The starting design was a helical minibinder of 77 residues, set against a CGGC domain-containing protein from Eubacteriales. Its structures and binding outcomes, like those of every mutant, were computed predictions, not assay results.

Target: MKRIAMLTCLNATAICSSGGCFKAFNNRDKTFEIYKGEDVELCAFFHCNGCGCDYENDEAFHEKLDRIISMNLDSVHKGVCTFPKGNECEVIKKISERLEKSGVKIIKGTHQ

Starting binder: REELLRRLLRYGRTARPYIEDEAVERFGIGEDFDAKFLRLAANSDELVEFFADAIEDYFDEDGARQFRRLVAELRAQ

A model of the two together, with the target as the first chain:
């Protein structure tokens, strides 16, 4: 069984219902089509700690990342909202690097 | 009425970081963002299409649909 999560931009949640990400997963569409014919479990949906916040010193956020890592995820899909103007958000990049060091595969995109 | 403008601004401000360079270049929306955005949302189909497309591309279809609905409500006043 594959175990996955989705990572999206916290600021986007002010107007984004995340419905497109969940619809793509539920339909095994777009970047989730690699799971067609496989058992897959969506274990988490999480975000950065916010624009303007101090990622390095946010101890509670890093505890949350430890909990995410402890889920033994195979992959994390990043929404395109984490790539404003095509460029990866710096905090999202740091989160991705930490997840990759733990053995998690990072995939760009959800419903596009 | 005042609540409608506030709701529209939430959409504009949330999308702004994703398209700000082009918004400044094409529409002159830099410094006076709130006022210029609202004025153009009321009067420019090009601006509305531009922001709605960005919302759909970066966020979700439902958000873009709601934004267009709020613009239509603004223009009906």
């Amino acid at each position: 069984m594959k175990r996955i999560a989705m990572l999206t931009c916290l600021n986007a949640t002010a107007i984004c219902s995340s419905g497109g990400c969940f619809k793509a997963f539920n339909n095994r569409d777009k970047t989730f089509e690699i799971y067609k014919g496989e058992d897959v479990e969506l274990c988490a949906f999480f975000h950065c700690n916010g624009c303007g916040c101090d990622y390095e010193n946010d101890e509670a956020f890093h505890e949350k990342l430890d909990r995410i890592i402890s889920m033994n995820l195979d992959s994390v899909h990043k929404g395109v909202c984490t790539f404003p103007k095509g460029n990866e958000c710096e905090v999202i990049k740091k989160i991705s690097e930490r997840l990759e060091k733990s053995g998690v595969k990072i995939i760009k995109g959800t419903h596009q | 009425r005042e609540e409608l403008l506030r709701r529209l601004l939430r959409y504009g401000r949330t999308a702004r970081p994703y398209i700000e360079d082009e918004a400044v270049e094409r529409f002159g929306i830099g410094e006076d963002f709130d006022a210029k955005f609202l004025r153009l949302a009321a009067n420019s189909d090009e601006l509305v299409e531009f922001f709605a497309d960005a919302i759909e591309d970066y966020f979700d279809e439902d958000g873009a649909r709601q934004f267009r609905r709020l613009v239509a409500e603004l223009r009906a006043q």

The binder touched the target mainly through helices 1 and 4. Its Tyr11, Thr14, Ile55 and Phe59 gathered around target Ile15, while Tyr18, Asp21 and Tyr58 met target residues between Val80 and Lys85. Its Asp60 reached from a loop to target Cys16 and Ser17.

Each mutant was built from the template, meaning the best design so far, and compared with it. Below, residues belong to the binder unless assigned to the target.

## Mutant 1: Y11K, D60N

Tyr11 lay against target Ile15, and Asp60 touched target Cys16 and hydrogen-bonded to target Ser17. Judged against the template, the mutant's predicted hold was far looser. It could not be placed reliably. Lysine may have been a poor partner for a hydrophobic side chain, though losing the aspartate's charge could also have mattered.

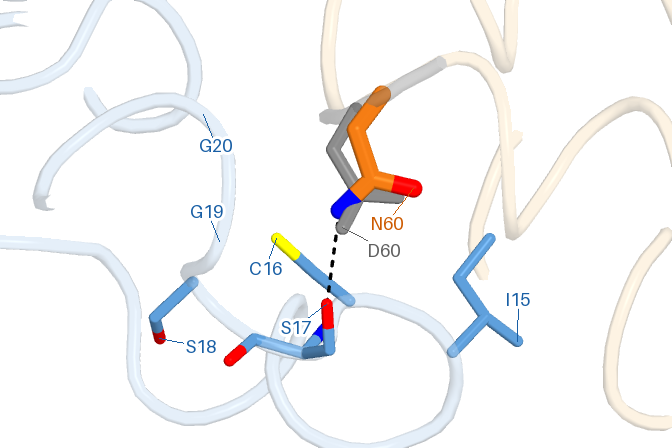
D60N near target Cys16 and Ser17, with the old side chain gray, the new one orange and target residues blue. These views use one predicted model apiece and draw its polar contacts as dashes; the discussion ignores those that don't recur across predictions.

## Mutant 2: R10K, F59T

Arg10 grazed target Ala14 and Ile15. Phe59 packed against target Ala12, Ile15, Cys16 and Cys81, and its backbone bonded to target His111. Engineered into the template, these mutations loosened predicted binding. No dependable pose emerged. Threonine probably could not cover the nonpolar patch as the ring had.

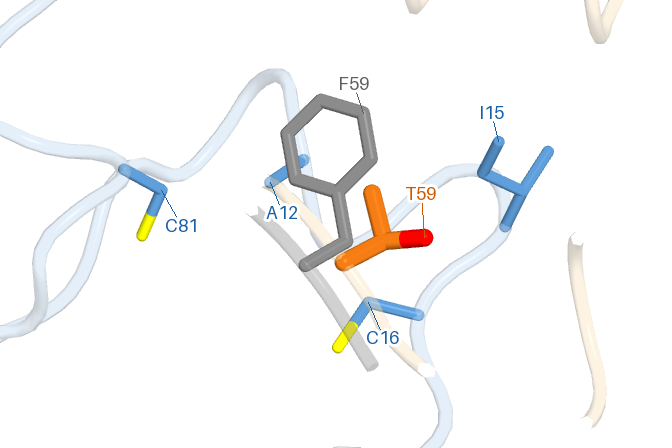
F59T beside target Ala12, Ile15, Cys16 and Cys81.

## Mutant 3: Y18A, F59Y

Tyr18 rested on target Cys81 and Pro84, hydrogen-bonding to that cysteine's backbone, and Phe59 covered the nonpolar patch. Predicted binding by the mutant trailed that of the template. Its placement was uncertain. Alanine offered neither ring nor hydroxyl, a plausible cost, though Tyr59 may have contributed.

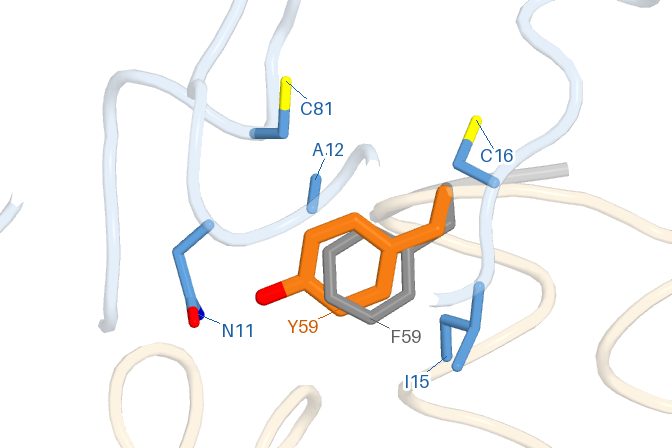
F59Y beside target Ala12, Ile15, Cys16 and Cys81.

## Mutant 4: L47F, G63A

Leu47, in helix 4, had no steady target contact, and Gly63, in helix 5, just brushed target Ile15. Carrying both mutations, the binder improved in predicted binding and became the template. Neither position gained contacts, but Asp21 now packed against target Lys85, and Ile55 left target Ile15. Alanine favors helices more than glycine does, so the benefit may have been structural.

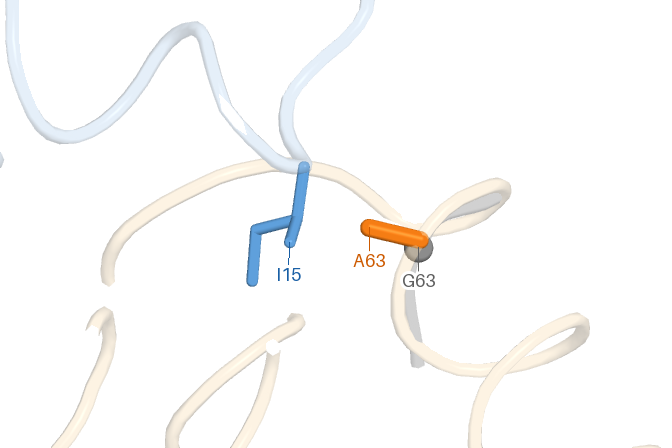
G63A near target Ile15.

## Mutant 5: Y18P, D57R, A63S

Tyr18 held target Cys81 and Pro84, Asp57's backbone bonded to target Gln112, and Ala63 grazed target Ile15. The mutant's modelled hold was much looser than the template's, with no trustworthy pose. Proline removed the tyrosine's ring and may have distorted helix 1, although the other mutations could share the blame.

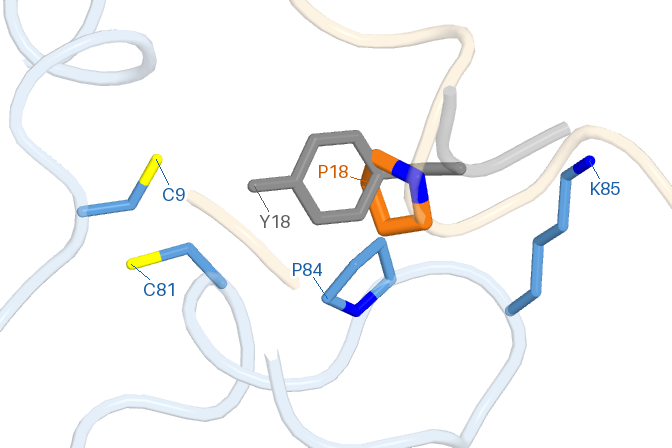
Y18P near target Cys81, Pro84 and Lys85.

## Mutant 6: R10H, E56M, F59Y

Arg10 skimmed target Ala14 and Ile15, Glu56 in helix 4 made no lasting contact, and Phe59 occupied the nonpolar patch. Introduced together, the mutations greatly loosened predicted binding. The model found no convincing arrangement, so contacts could not reveal the cause.

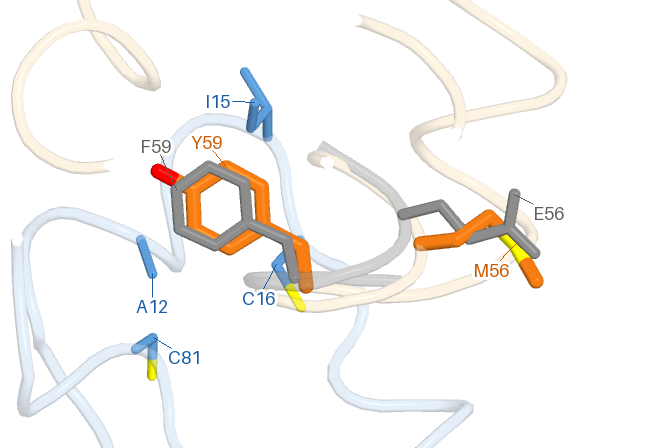
F59Y and E56M, with target Ala12, Ile15, Cys16 and Cys81.

## Mutant 7: F59Q, D60Y

Phe59 sat on the nonpolar patch, with Asp60 next door bonded to target Ser17. The mutant's computed binding fell short of the template's. Gln59 kept target Ile15 and Cys16 but lost target Ala12, Cys81 and His111. Tyr60 lay on target Gly19 and Gly20, while Asp62 took over bonding to target Ser17. Poorer cover by the polar glutamine was a likely cost.

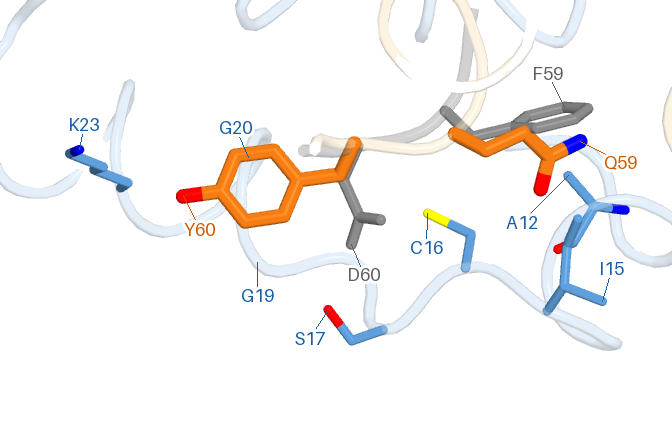
F59Q and D60Y, with target Ile15, Cys16, Ser17, Gly19 and Gly20.

## Mutant 8: Y18E, D21E

Tyr18 leaned on target Cys81 and Pro84, and Asp21, in helix 2, formed a salt bridge with target Lys85. With both mutations, the binder was severely impaired in predicted binding relative to the template. Its position was unresolved. Glu21 preserved the charge, so replacing the ring at position 18 seemed the likelier problem.

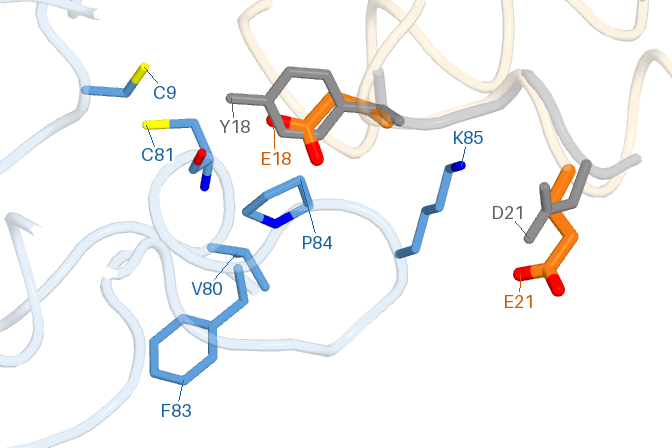
Y18E and D21E near target Cys81, Pro84 and Lys85.

## Mutant 9: R10L, Y18L, F59Y

Arg10 lightly touched target Ala14 and Ile15, Tyr18 engaged target Cys81 and Pro84, and Phe59 covered the nonpolar patch. Against the template, the predicted hold was looser. Leu10 packed against target Ile15, and Tyr59 kept all the phenylalanine's contacts, but Leu18 retained only target Pro84. This suggested that position 18 needed more than hydrophobicity.

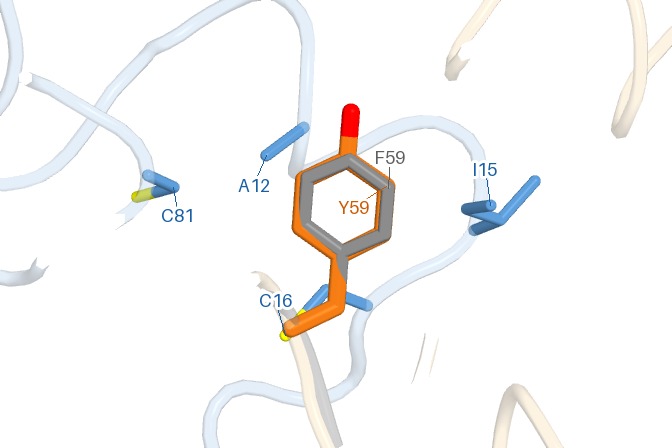
F59Y with target Ala12, Ile15, Cys16 and Cys81.

## Mutant 10: D57M, D60W, A63G

Asp57's backbone bonded to target Gln112, Asp60 engaged target Cys16 and Ser17, and Ala63 brushed target Ile15. Engineered into the template, the three mutations tightened predicted binding and were carried forward.

Trp60 packed against target Gly19, Gly20 and His111, and Asp62 picked up target Ser17. Met57 only grazed the target, Gly63 made no steady contact, and Phe59 lost its backbone bond. Glycines leave a helix surface open to a broad ring, so tryptophan was a plausible, though untested, source of the gain.

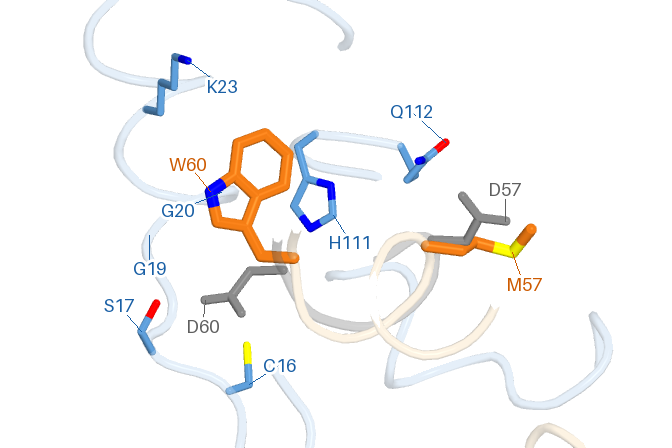
D60W and D57M, with target Gly19, Gly20, His111 and Gln112.

## Mutant 11: S44D, G63A

Neither Ser44, in a loop, nor Gly63 touched the target consistently. Predicted binding by this mutant surpassed that of the template, which it replaced. Asp44 stayed out of contact, and Ala63 merely brushed target Ile15. Contacts explained little, but a steadier helix 5 was again possible.

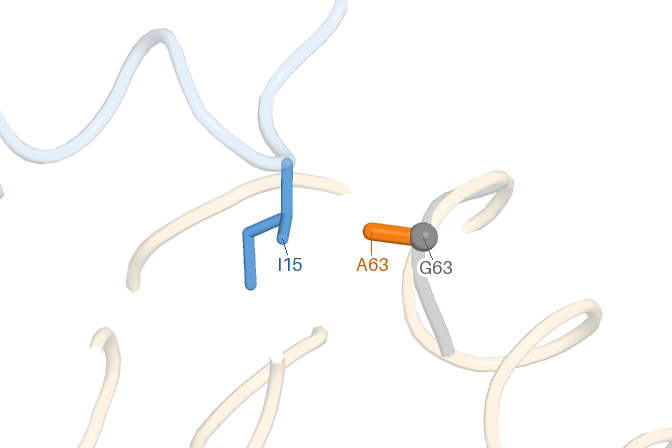
G63A beside target Ile15.

## Mutant 12: D21W, M57L

Asp21 paired with target Lys85, and Met57 skimmed target Val80, His111 and Gln112. Carrying these mutations, the binder was impaired in predicted binding compared with the template. Leu57 packed against target Gln112, but Trp21 only grazed the lysine. The lost salt bridge probably outweighed the new packing.

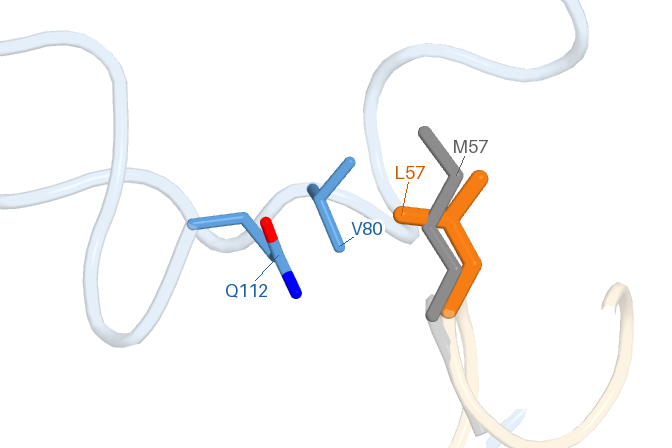
M57L near target Val80 and Gln112.

## Mutant 13: Y18V, D21Q

Tyr18 and Asp21 together held target Cys81, Pro84 and Lys85. Judged against the template, the modelled hold was far looser. Val18 reached only the proline, and Gln21 had no stable contact. Losing both the hydrogen bond and the charge pair probably left this edge poorly anchored.

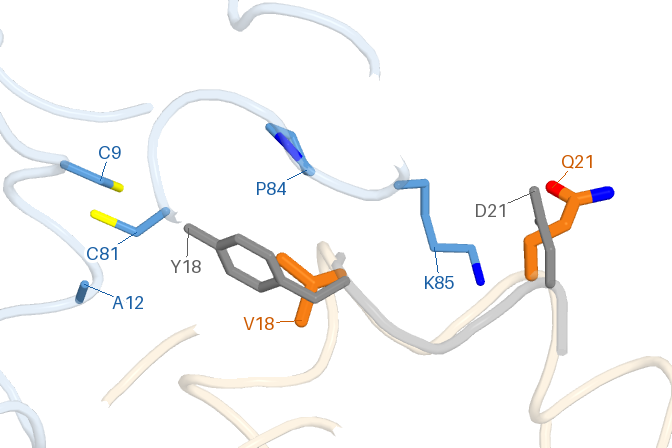
Y18V and D21Q near target Cys81, Pro84 and Lys85.

## Mutant 14: Y11H, Y18F

Tyr11 packed against target Ile15, and Tyr18 against target Cys81 and Pro84. Placed in the template, the mutations loosened predicted binding. Both new rings kept that packing, and Arg10, Met57 and Phe59 gained contacts, but Phe18 could not hydrogen-bond to the cysteine's backbone. The hydroxyl therefore seemed valuable, although the more polar His11 could also have cost something.

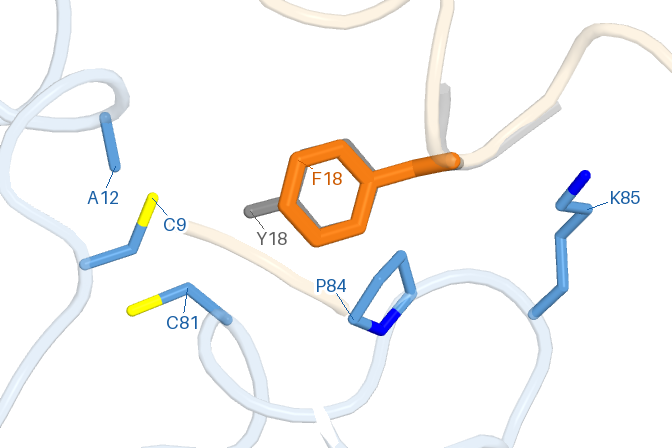
Y18F beside target Cys81 and Pro84.

## Mutant 15: F59S, E61D

Phe59 covered target Ala12, Ile15 and Cys16, while Glu61, in helix 5, grazed target Lys23. The mutant's predicted binding lagged far behind the template's, and no credible pose was found. Small, polar serine probably left the nonpolar patch bare.

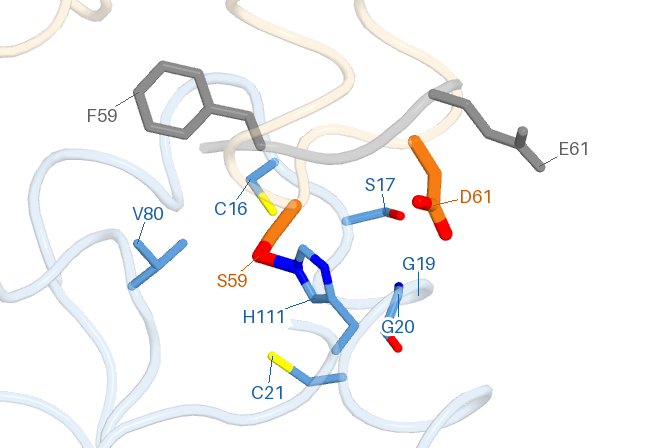
F59S and E61D, with target Cys16, Ser17, Gly19 and Gly20.

## Mutant 16: L8I, M57D

Leu8, in helix 1, had no regular target contact, and Met57 brushed target Val80, His111 and Gln112. With these mutations, the binder improved in predicted binding and became the template. Ile8 remained out of contact, and Asp57 regained its backbone bond to target Gln112. Glu20 replaced Asp21 in packing against target Lys85, though the salt bridge remained. These small shifts did not establish which mutation helped.

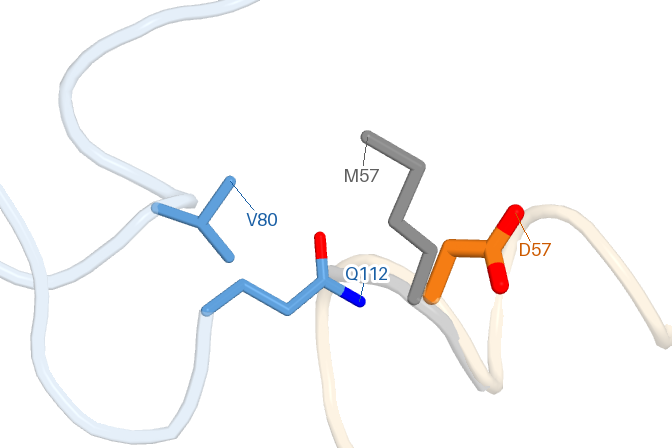
M57D near target Val80 and Gln112.

## Mutant 17: Y11L, F59W

Tyr11 and Phe59 both pressed on target Ile15, with Phe59 also touching target Ala12 and Cys16. Beside the template's, the mutant's predicted hold was much looser. Both replacements kept the same partners, so contacts did not explain the drop. Tryptophan may have been too bulky, or leucine too small.

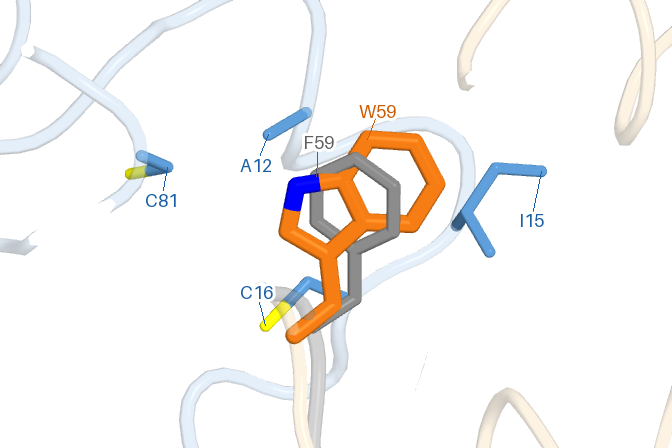
F59W beside target Ala12, Ile15 and Cys16.

## Mutant 18: D21L, Y58Q, D62E

Asp21 paired with target Lys85, Tyr58 lay on target Val80 and bonded to the lysine's backbone, and Asp62 bonded to target Ser17. Engineered into the template, the mutations sharply loosened predicted binding. Leu21 and Glu62 lost contact, Gln58 only skimmed the target, and Glu20 left the lysine. New packing by Thr14 and Phe59 apparently could not offset the lost polar bonds.

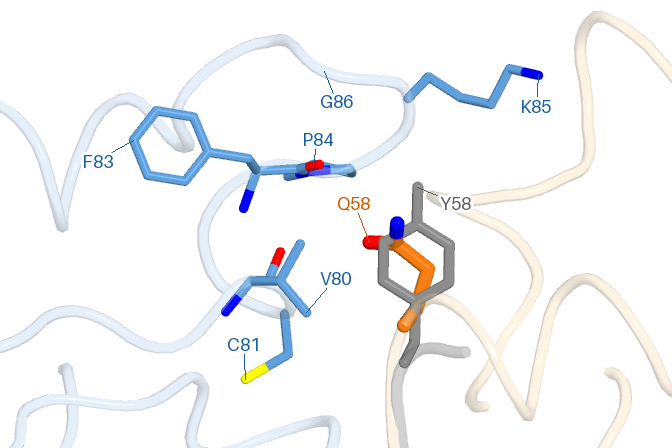
Y58Q near target Val80, Pro84 and Lys85.

## The final design

Mutant 16 was the best overall, with a confidently modelled interface and far better predicted binding than the start. It carried L8I, S44D, L47F, D60W and G63A.

Final binder: REELLRRILRYGRTARPYIEDEAVERFGIGEDFDAKFLRLAANDDEFVEFFADAIEDYFWEDAARQFRRLVAELRAQ

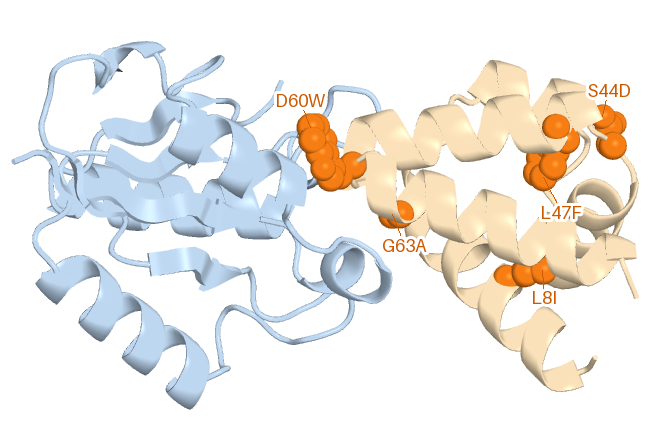
The final complex, with the target pale blue, the binder pale orange and side chains that differ from the start as orange spheres.

Because mutations always came in groups, each preference was an inference. The predictions favored covering target Ala12, Ile15 and Cys16 with Phe59, supported by Tyr11 and Thr14. They favored tyrosines at positions 18 and 58, whose rings packed against target Cys81, Pro84 and Val80 while their hydroxyls reached the target's backbone. They also favored Asp21 opposite target Lys85, and Trp60 over target Gly19 and Gly20, with Asp62 bonding to target Ser17. Helix-forming alanine appeared to suit position 63.

The predictions argued against removing the ring or hydroxyl at position 18, giving up the negative charge at 21, or making Phe59 smaller, more polar or bulkier.